The starting design is a 63-residue minibinder that lays two helices against its target, a DNA mismatch repair protein MutS-like N-terminal domain-containing protein from Bacteroides.

Target sequence: MTSKDFIEAEAGNNGSIILYREGLFWKAYEKSAYAVCTQIKPLKAIKRRLKSLGGSEIVSVGFPCKHEQKYIGFLEHMETMPDRLVLRTLKPIDGQRFEEWKQELSSEHSVVGRRDACVQNLSRSDIPHGELIVRIRMFNLAESTPMDCILFVNELKKML

Starting binder: HLSAQEIVRIMMEIAQDEKDKAVEEAKTDPEARIMVKMLSSYLRALDTLEMYLVYLEQEAEEQ

Predicted structure:
């Protein structure tokens, strides 16, 4: 599915949380993300501006699939598929409140041309998480080709 | 000084630009479809990594 497909699926949504399995995460978009954040747990949202949407923004939230029972175990399932869930919300979704919430989210932006190799207190007892973060911070983005970036992410995937 | 999340976001932007080029090339070159598939899989991995980093940061703040 594309970002446009996610937005279209949410257009008439006033009472559902639609979740997609993307890697290790259940992810919700737009109104579904808003419902998760306001009715279940205020997870940090990611807002991205996309060229495929003509510069429009899309918002997502997610939680690990292994924690599914914790976040959505008490919700009524309207549809259950291996890679897609549709759940009934606890309260109706207010479309105007969603738009206000989305507008208030800060967007991340790219910063290119800076390098910082400073790594402090990055070894944690949770070995996979700490090592992952250290590797990302030490990656020399400023001197990397697109192929270097691809190879680096493949190495990170082996750690997940 | 870039955070891990900012680095991943930049990597996603680079990969998306390469995918857009490969999609255009695939209209006239069937071999470019392999590159489109590879970059699509790569972008899905980066999306997961970004969400993972965001989730870990939130967990750390709650402790």
């Amino acid at each position: 599915m594309t970002s446009k497909d996610f937005i279209e699926a949410e257009a008439g949504n006033n009472g559902s949380i639609i979740l997609y399995r993307e890697g290790l995460f259940w992810k919700a978009y737009e109104k579904s993300a808003y419902a998760v954040c306001t009715q279940i747990k205020p997870l940090k949202a990611i807002k991205r501006r996309l060229k495929s949407l003509g510069g429009s923004e899309i918002v997502s939230v997610g939680f690990p699939c292994k924690h599914e029972q914790k976040y959505i175990g008490f919700l009524e399932h309207m549809e259950t598929m291996p890679d897609r869930l549709v759940l009934r919300t606890l309260k109706p979704i207010d479309g105007q409140r969603f738009e206000e919430w989305k507008q208030e989210l800060s967007s991340e932006h790219s910063v290119v041309g800076r390098r910082d190799a400073c790594v402090q207190n990055l070894s944690r007892s949770d070995i996979p998480h700490g090592e992952l973060i250290v590797r990302i911070r030490m990656f020399n983005l400023a001197e990397s080709t697109p192929m270097d970036c691809i190879l680096f992410v493949n190495e990170l995937k082996k750690m997940l | 000084h870039l955070s891990a999340q900012e680095i991943v976001r930049i990597m996603m932007e680079i990969a998306q630009d390469e995918k857009d080029k490969a999609v255009e090339e695939a209209k006239t070159d069937p071999e470019a479809r392999i590159m489109v598939k590879m970059l699509s899989s790569y972008l899905r991995a980066l999306d997961t990594l970004e969400m993972y980093l965001v989730y870990l940061e939130q967990e750390a703040e709650e402790q």

The binder's first helix rests mainly on a hydrophobic helical patch of the target around I136 and C149. Its second helix runs from that patch across the target's strands at F25 and I46, ending in glutamates that pair with target K41 and K44. All structures and binding effects here are model predictions, and experiments might show something different. Each mutant is built on the baseline, the best design so far, and compared with it.

## Positions 13 and 52

What does E13L/Y52N do to the starting design? The modelled interaction is about as strong as before. Binder L13 gives up a hydrogen bond to target S110, while the smaller N52 keeps target F25 but loses L132 and L160. The pose shifts, and the contacts do not explain why these losses cost so little.

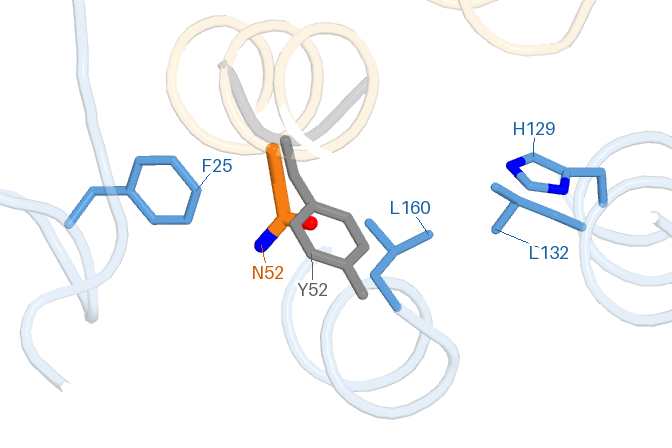
Y52N beside target F25, H129, L132 and L160, with the old side chain gray, the new one orange and target residues blue. Here and below, any dashes link polar atoms that lie close in one sampled model; the text goes by what most predictions agree on, which may be fewer bonds.

## Positions 51 and 56

How does M51I/L56I fare? It ranks level with the baseline. Isoleucine at binder position 51 still meets target F25, K27, I46 and G62, though it lacks methionine's reach to S60 and V61. Binder I56 loses target H129 as the pose shifts. Neither substitution is kept.

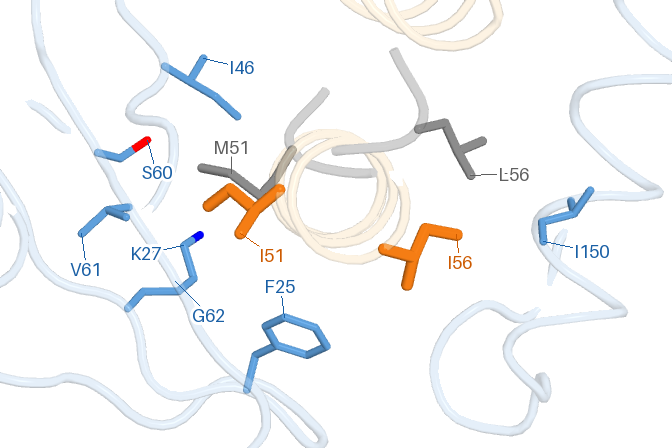
M51I and L56I with target F25, K27, I46, G62 and nearby residues.

## Positions 12 and 51

And M12L/M51Q? This mutant is predicted to stabilize the complex and becomes the baseline. Binder Q51 retains much of the methionine's packing, and its amide adds hydrogen bonds to target K27 and the backbone of G62. Binder L12 only grazes target R48, which methionine lay against. The new hydrogen bonds are a plausible source of the gain, although the substitutions come together and the pose moves.

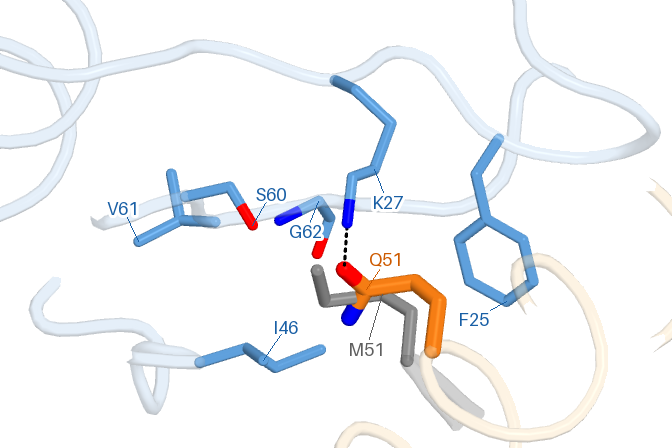
M51Q among target F25, K27, I46, S60, V61 and G62.

## Positions 2 and 17

Does L2V/D17N make a difference? The ranking is essentially unchanged. Binder position 2 merely brushes target R137 either way. Neutral N17 loses the salt bridge to target K51, but the binder's R9 and E13 also stop sitting near like charges on the target, which may compensate.

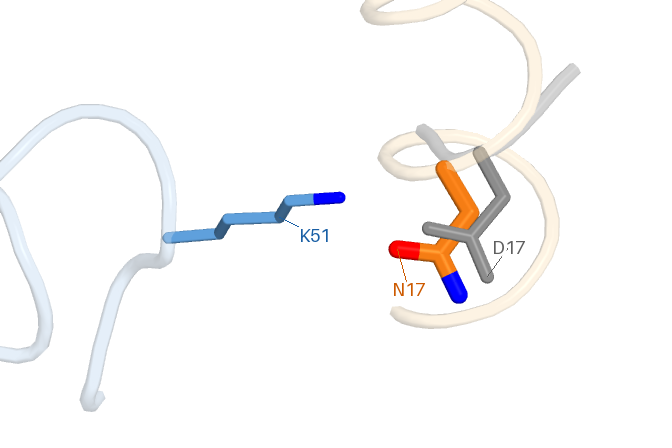
D17N beside target K51.

## Positions 11 and 61

What follows from M11R/E61Y? The modelled interaction gets much weaker. Binder M11 lay against target L141 and C149, whereas R11 only skims L122, and the shifted first helix loses its hold on target I136. Binder Y61 also forfeits the salt bridge to target K44. A charge probably suits the hydrophobic patch poorly, but either substitution could contribute.

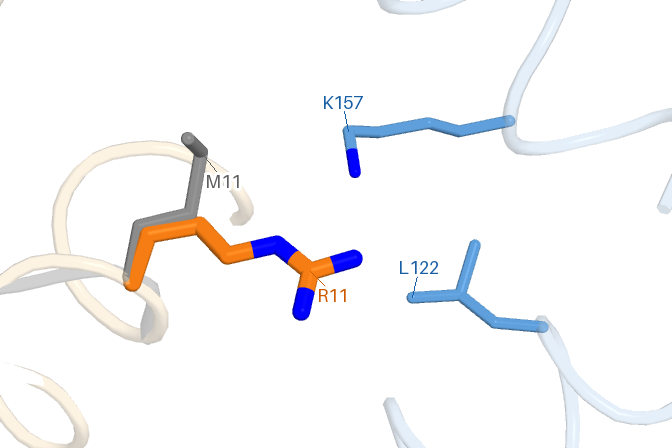
M11R with target L122 and K157, the old binder laid onto the new pose.

## Positions 2 and 3

What about L2F/S3D? Predicted stability stays about the same. Both positions lie in the binder's opening loop and make only glancing contact near target R137, before and after. The added ring and charge seem to find little to engage.

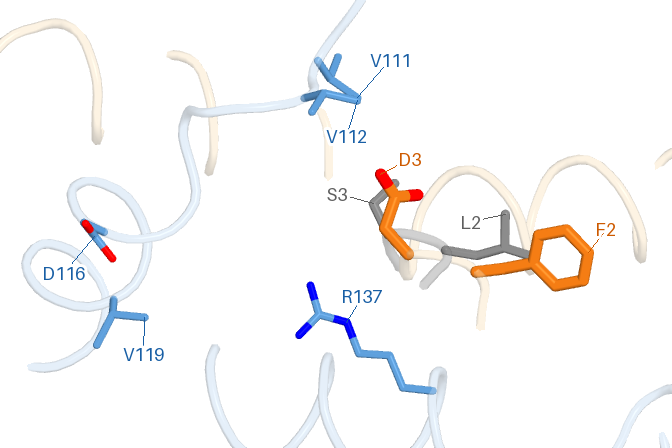
L2F and S3D near target V111, V112, D116 and R137.

## Positions 11 and 46

Where does M11A/L46F rank? Lower than the baseline. Binder A11 loses target L141 and C149, and F46 sits on target I136 where leucine sat on V153. The binder shifts, pulling its A4 and I7 off I136. Shrinking one hydrophobic side chain while enlarging another may upset how the two helices fit this patch.

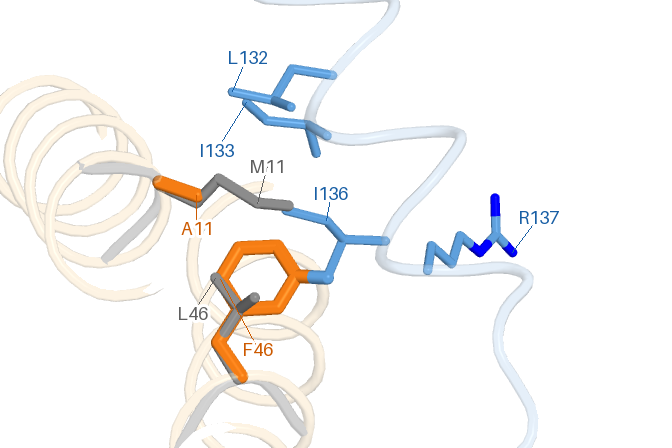
M11A and L46F with target L132, I133, I136 and R137, the old binder laid onto the new pose.

## Positions 51 and 54

How does the complex respond to Q51L/V54Y? The pair is predicted to destabilize it severely. Binder L51 cannot form the hydrogen bonds to target K27 and G62, and it also leaves F25. Binder Y54 touches target K44 and I46, just as valine did. The lost bonds probably matter, but methionine and isoleucine managed without them, so the tyrosine's bulk may share the blame.

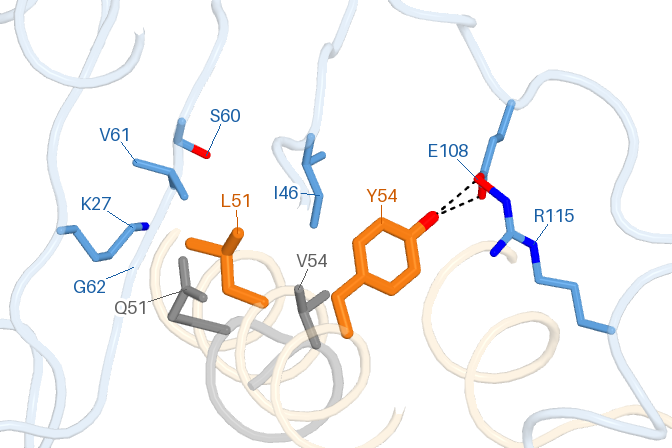
Q51L and V54Y with target K27, I46, S60, V61 and G62.

## Positions 51 and 56

What happens with Q51E/L56I? It ranks far lower, and no reliable pose emerges, so there are no new contacts to read. L56I was tolerated in an earlier mutant, which casts suspicion on binder E51. Glutamate has glutamine's shape, but it would bring a charge against target F25 and I46 and could not donate a hydrogen bond to the target's backbone.

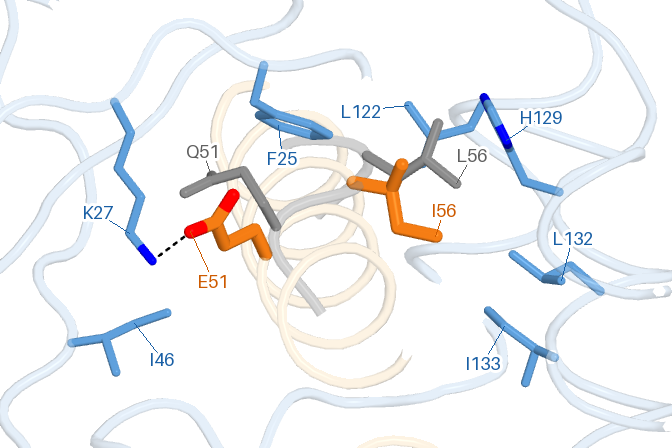
Q51E and L56I with target F25, K27, I46 and H129.

## Positions 13 and 20

What is the effect of E13D/D20L? The modelled interaction gets stronger, and both substitutions carry forward. Binder E13 sat near the like charge of target E108; in the shifted pose, the shorter D13 forms a salt bridge with target K51. Binder L20 rests on target K51 and S52, where aspartate had no lasting contact, and binder Q16 gains a hydrogen bond to the K51 backbone. A lysine offers both a charged tip and a greasy stem, and this arrangement appears to use both.

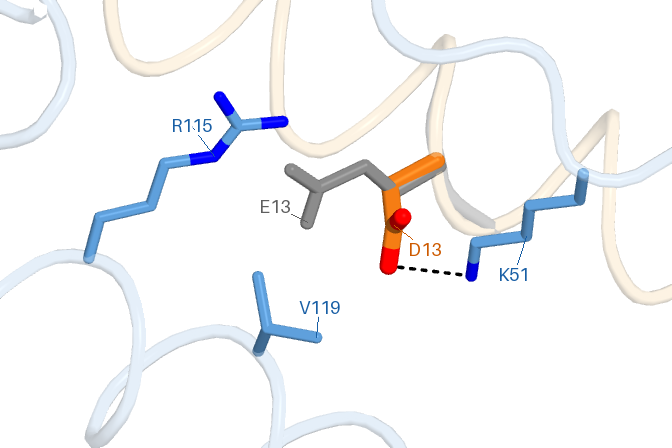
E13D with target K51, R115 and V119, the old binder laid onto the new pose.

## Positions 47 and 53

Does D47E/L53F move the ranking? Hardly at all. Binder F53 gains packing on target I133 and I136. Binder E47 keeps the salt bridge to target R48 but comes close to target E22, and that repulsion may offset the added packing.

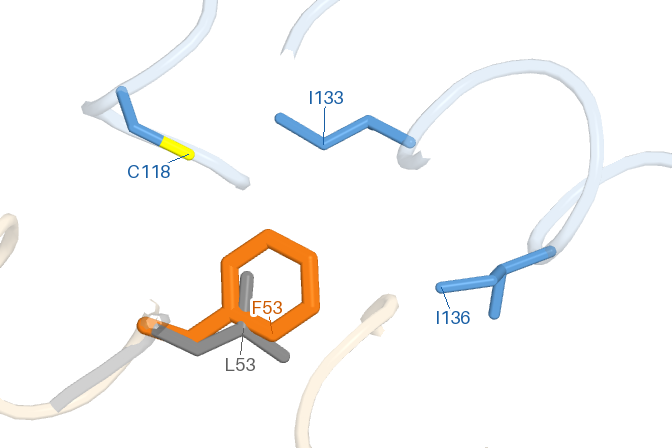
L53F beside target C118, I133 and I136, the old binder laid onto the new pose.

## Positions 9 and 12

How does R9Y/L12V compare? The modelled interaction holds steady. Binder Y9 loses the arginine's contact with target H109, while V12 lies against target R48 as leucine does in the baseline. Neither position seems very demanding.

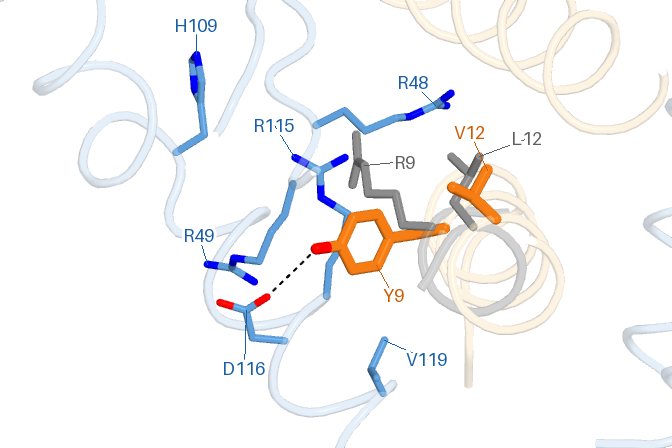
R9Y and L12V near target R48, R49 and H109.

## Positions 48 and 55

What comes of T48I/Y55W? The mutant ranks higher and takes over as the baseline. Binder I48 settles on target E22 and G23, where threonine only brushed E22. Binder W55 keeps target F25, F63 and P64, and trades tyrosine's hydrogen bond to H67 for packing on H67 and Y71. A broader ring plausibly suits this aromatic pocket, though the gain belongs to the pair.

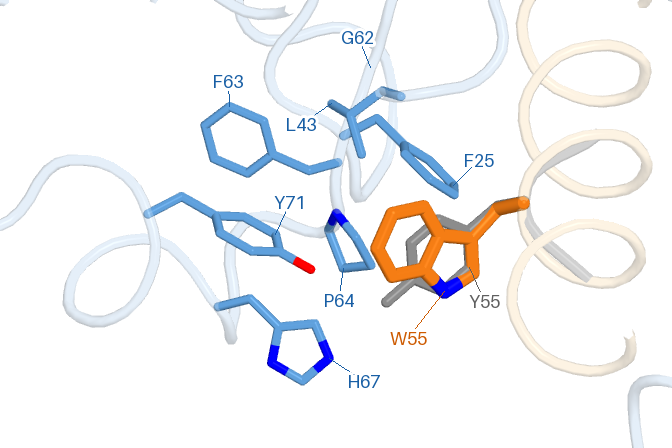
Y55W among target F25, F63, P64, H67 and Y71, the old binder laid onto the new pose.

## Positions 6 and 20

Does E6R/L20I alter predicted stability? Not appreciably. Binder R6 has looser contact with target V111 than glutamate had, and I20 loses target S52 but stays on K51. Keeping an aliphatic side chain against that lysine may be enough.

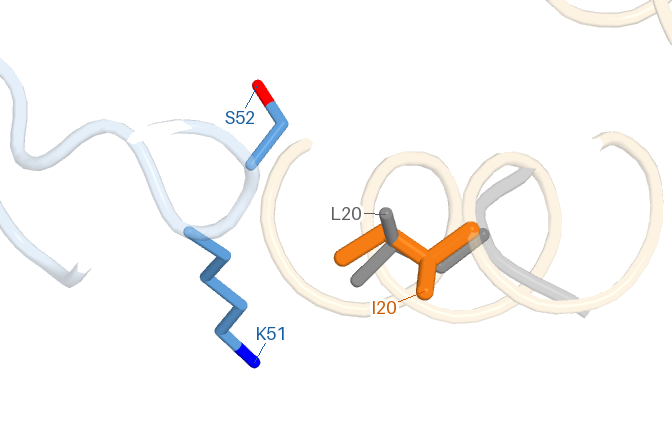
L20I beside target K51 and S52.

## Positions 20 and 60

And L20Y/A60H? These substitutions are predicted to destabilize the complex. Binder Y20 loses target K51 and S52. The salt bridge from binder D13 goes too, as do binder Q16's hydrogen bonds to the target backbone. Binder position 60 has no lasting contact before or after, so a poor fit of the ring at position 20 is the likelier cause.

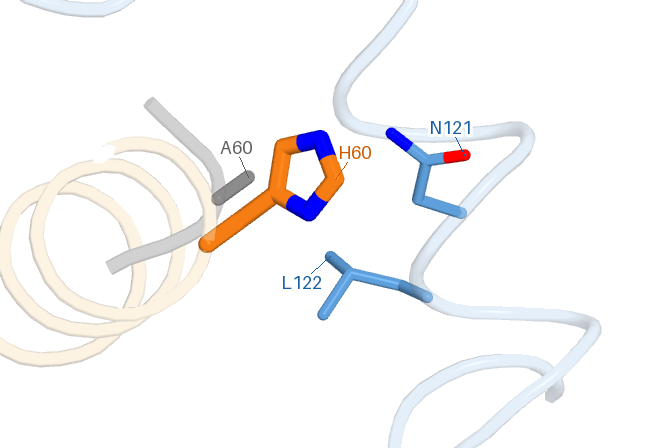
A60H near target N121 and L122.

## Positions 2 and 13

What does L2Q/D13V bring? A weaker modelled interaction. Binder Q2 gives up only faint contacts, but V13 cannot form the salt bridge to target K51, and binder Q16 loses its hydrogen bonds to the backbone of target R49 and K51. Position 13 probably matters more here than in E13L/Y52N, when it had no such bridge to lose.

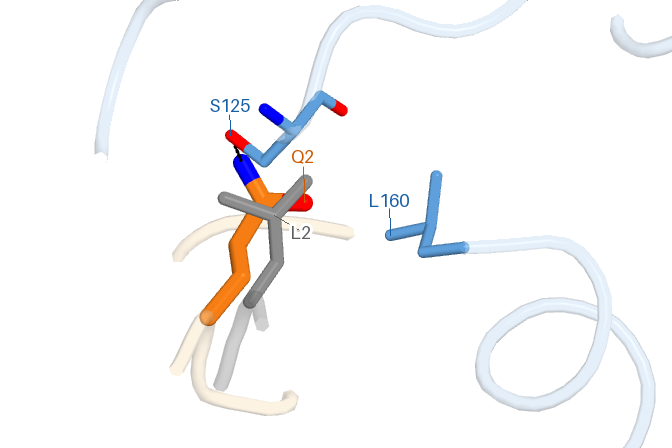
L2Q with target S125 and L160, the old binder laid onto the new pose.

## What the target wants

The best design carries M12L/E13D/D20L/T48I/M51Q/Y55W. It ranks far higher than the start, and its interface is predicted with confidence.

Final binder: HLSAQEIVRIMLDIAQDEKLKAVEEAKTDPEARIMVKMLSSYLRALDILEQYLVWLEQEAEEQ

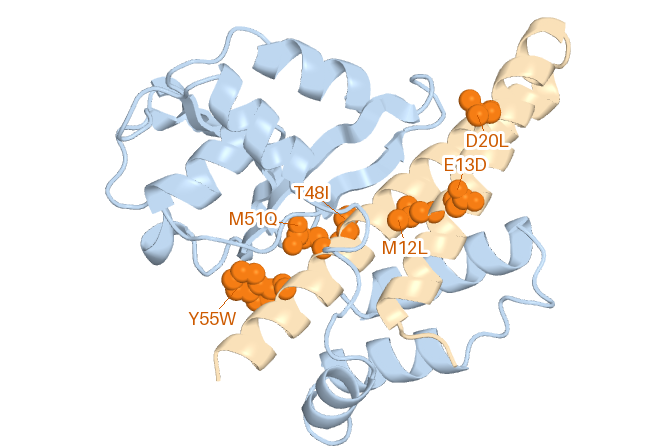
The whole final complex, with the target pale blue, the binder pale orange and side chains that differ from the start as orange spheres.

On the target's strands, the predictions favor glutamine at binder position 51, hydrogen bonding to target K27 and the G62 backbone. Nearby they favor a broad aromatic side chain at binder position 55, paired with isoleucine at 48. Around target K51, they favor a short acid at binder position 13, a hydrogen-bonding glutamine at 16 and leucine or isoleucine at 20.

The target's helical patch at I136, C149 and V153 is best served in the models by the binder's existing hydrophobic residues, including I7, M11, Y42 and L46. Binder acids at 47, 50, 61 and 62 complement target R48, K44 and K41, while binder positions 2, 3, 6 and 9 appear permissive.

The predictions disfavor binder designs with arginine or alanine at 11, leucine or glutamate at 51, tyrosine at 20 or valine at 13. Each was tried alongside another substitution, so these warnings remain inferences.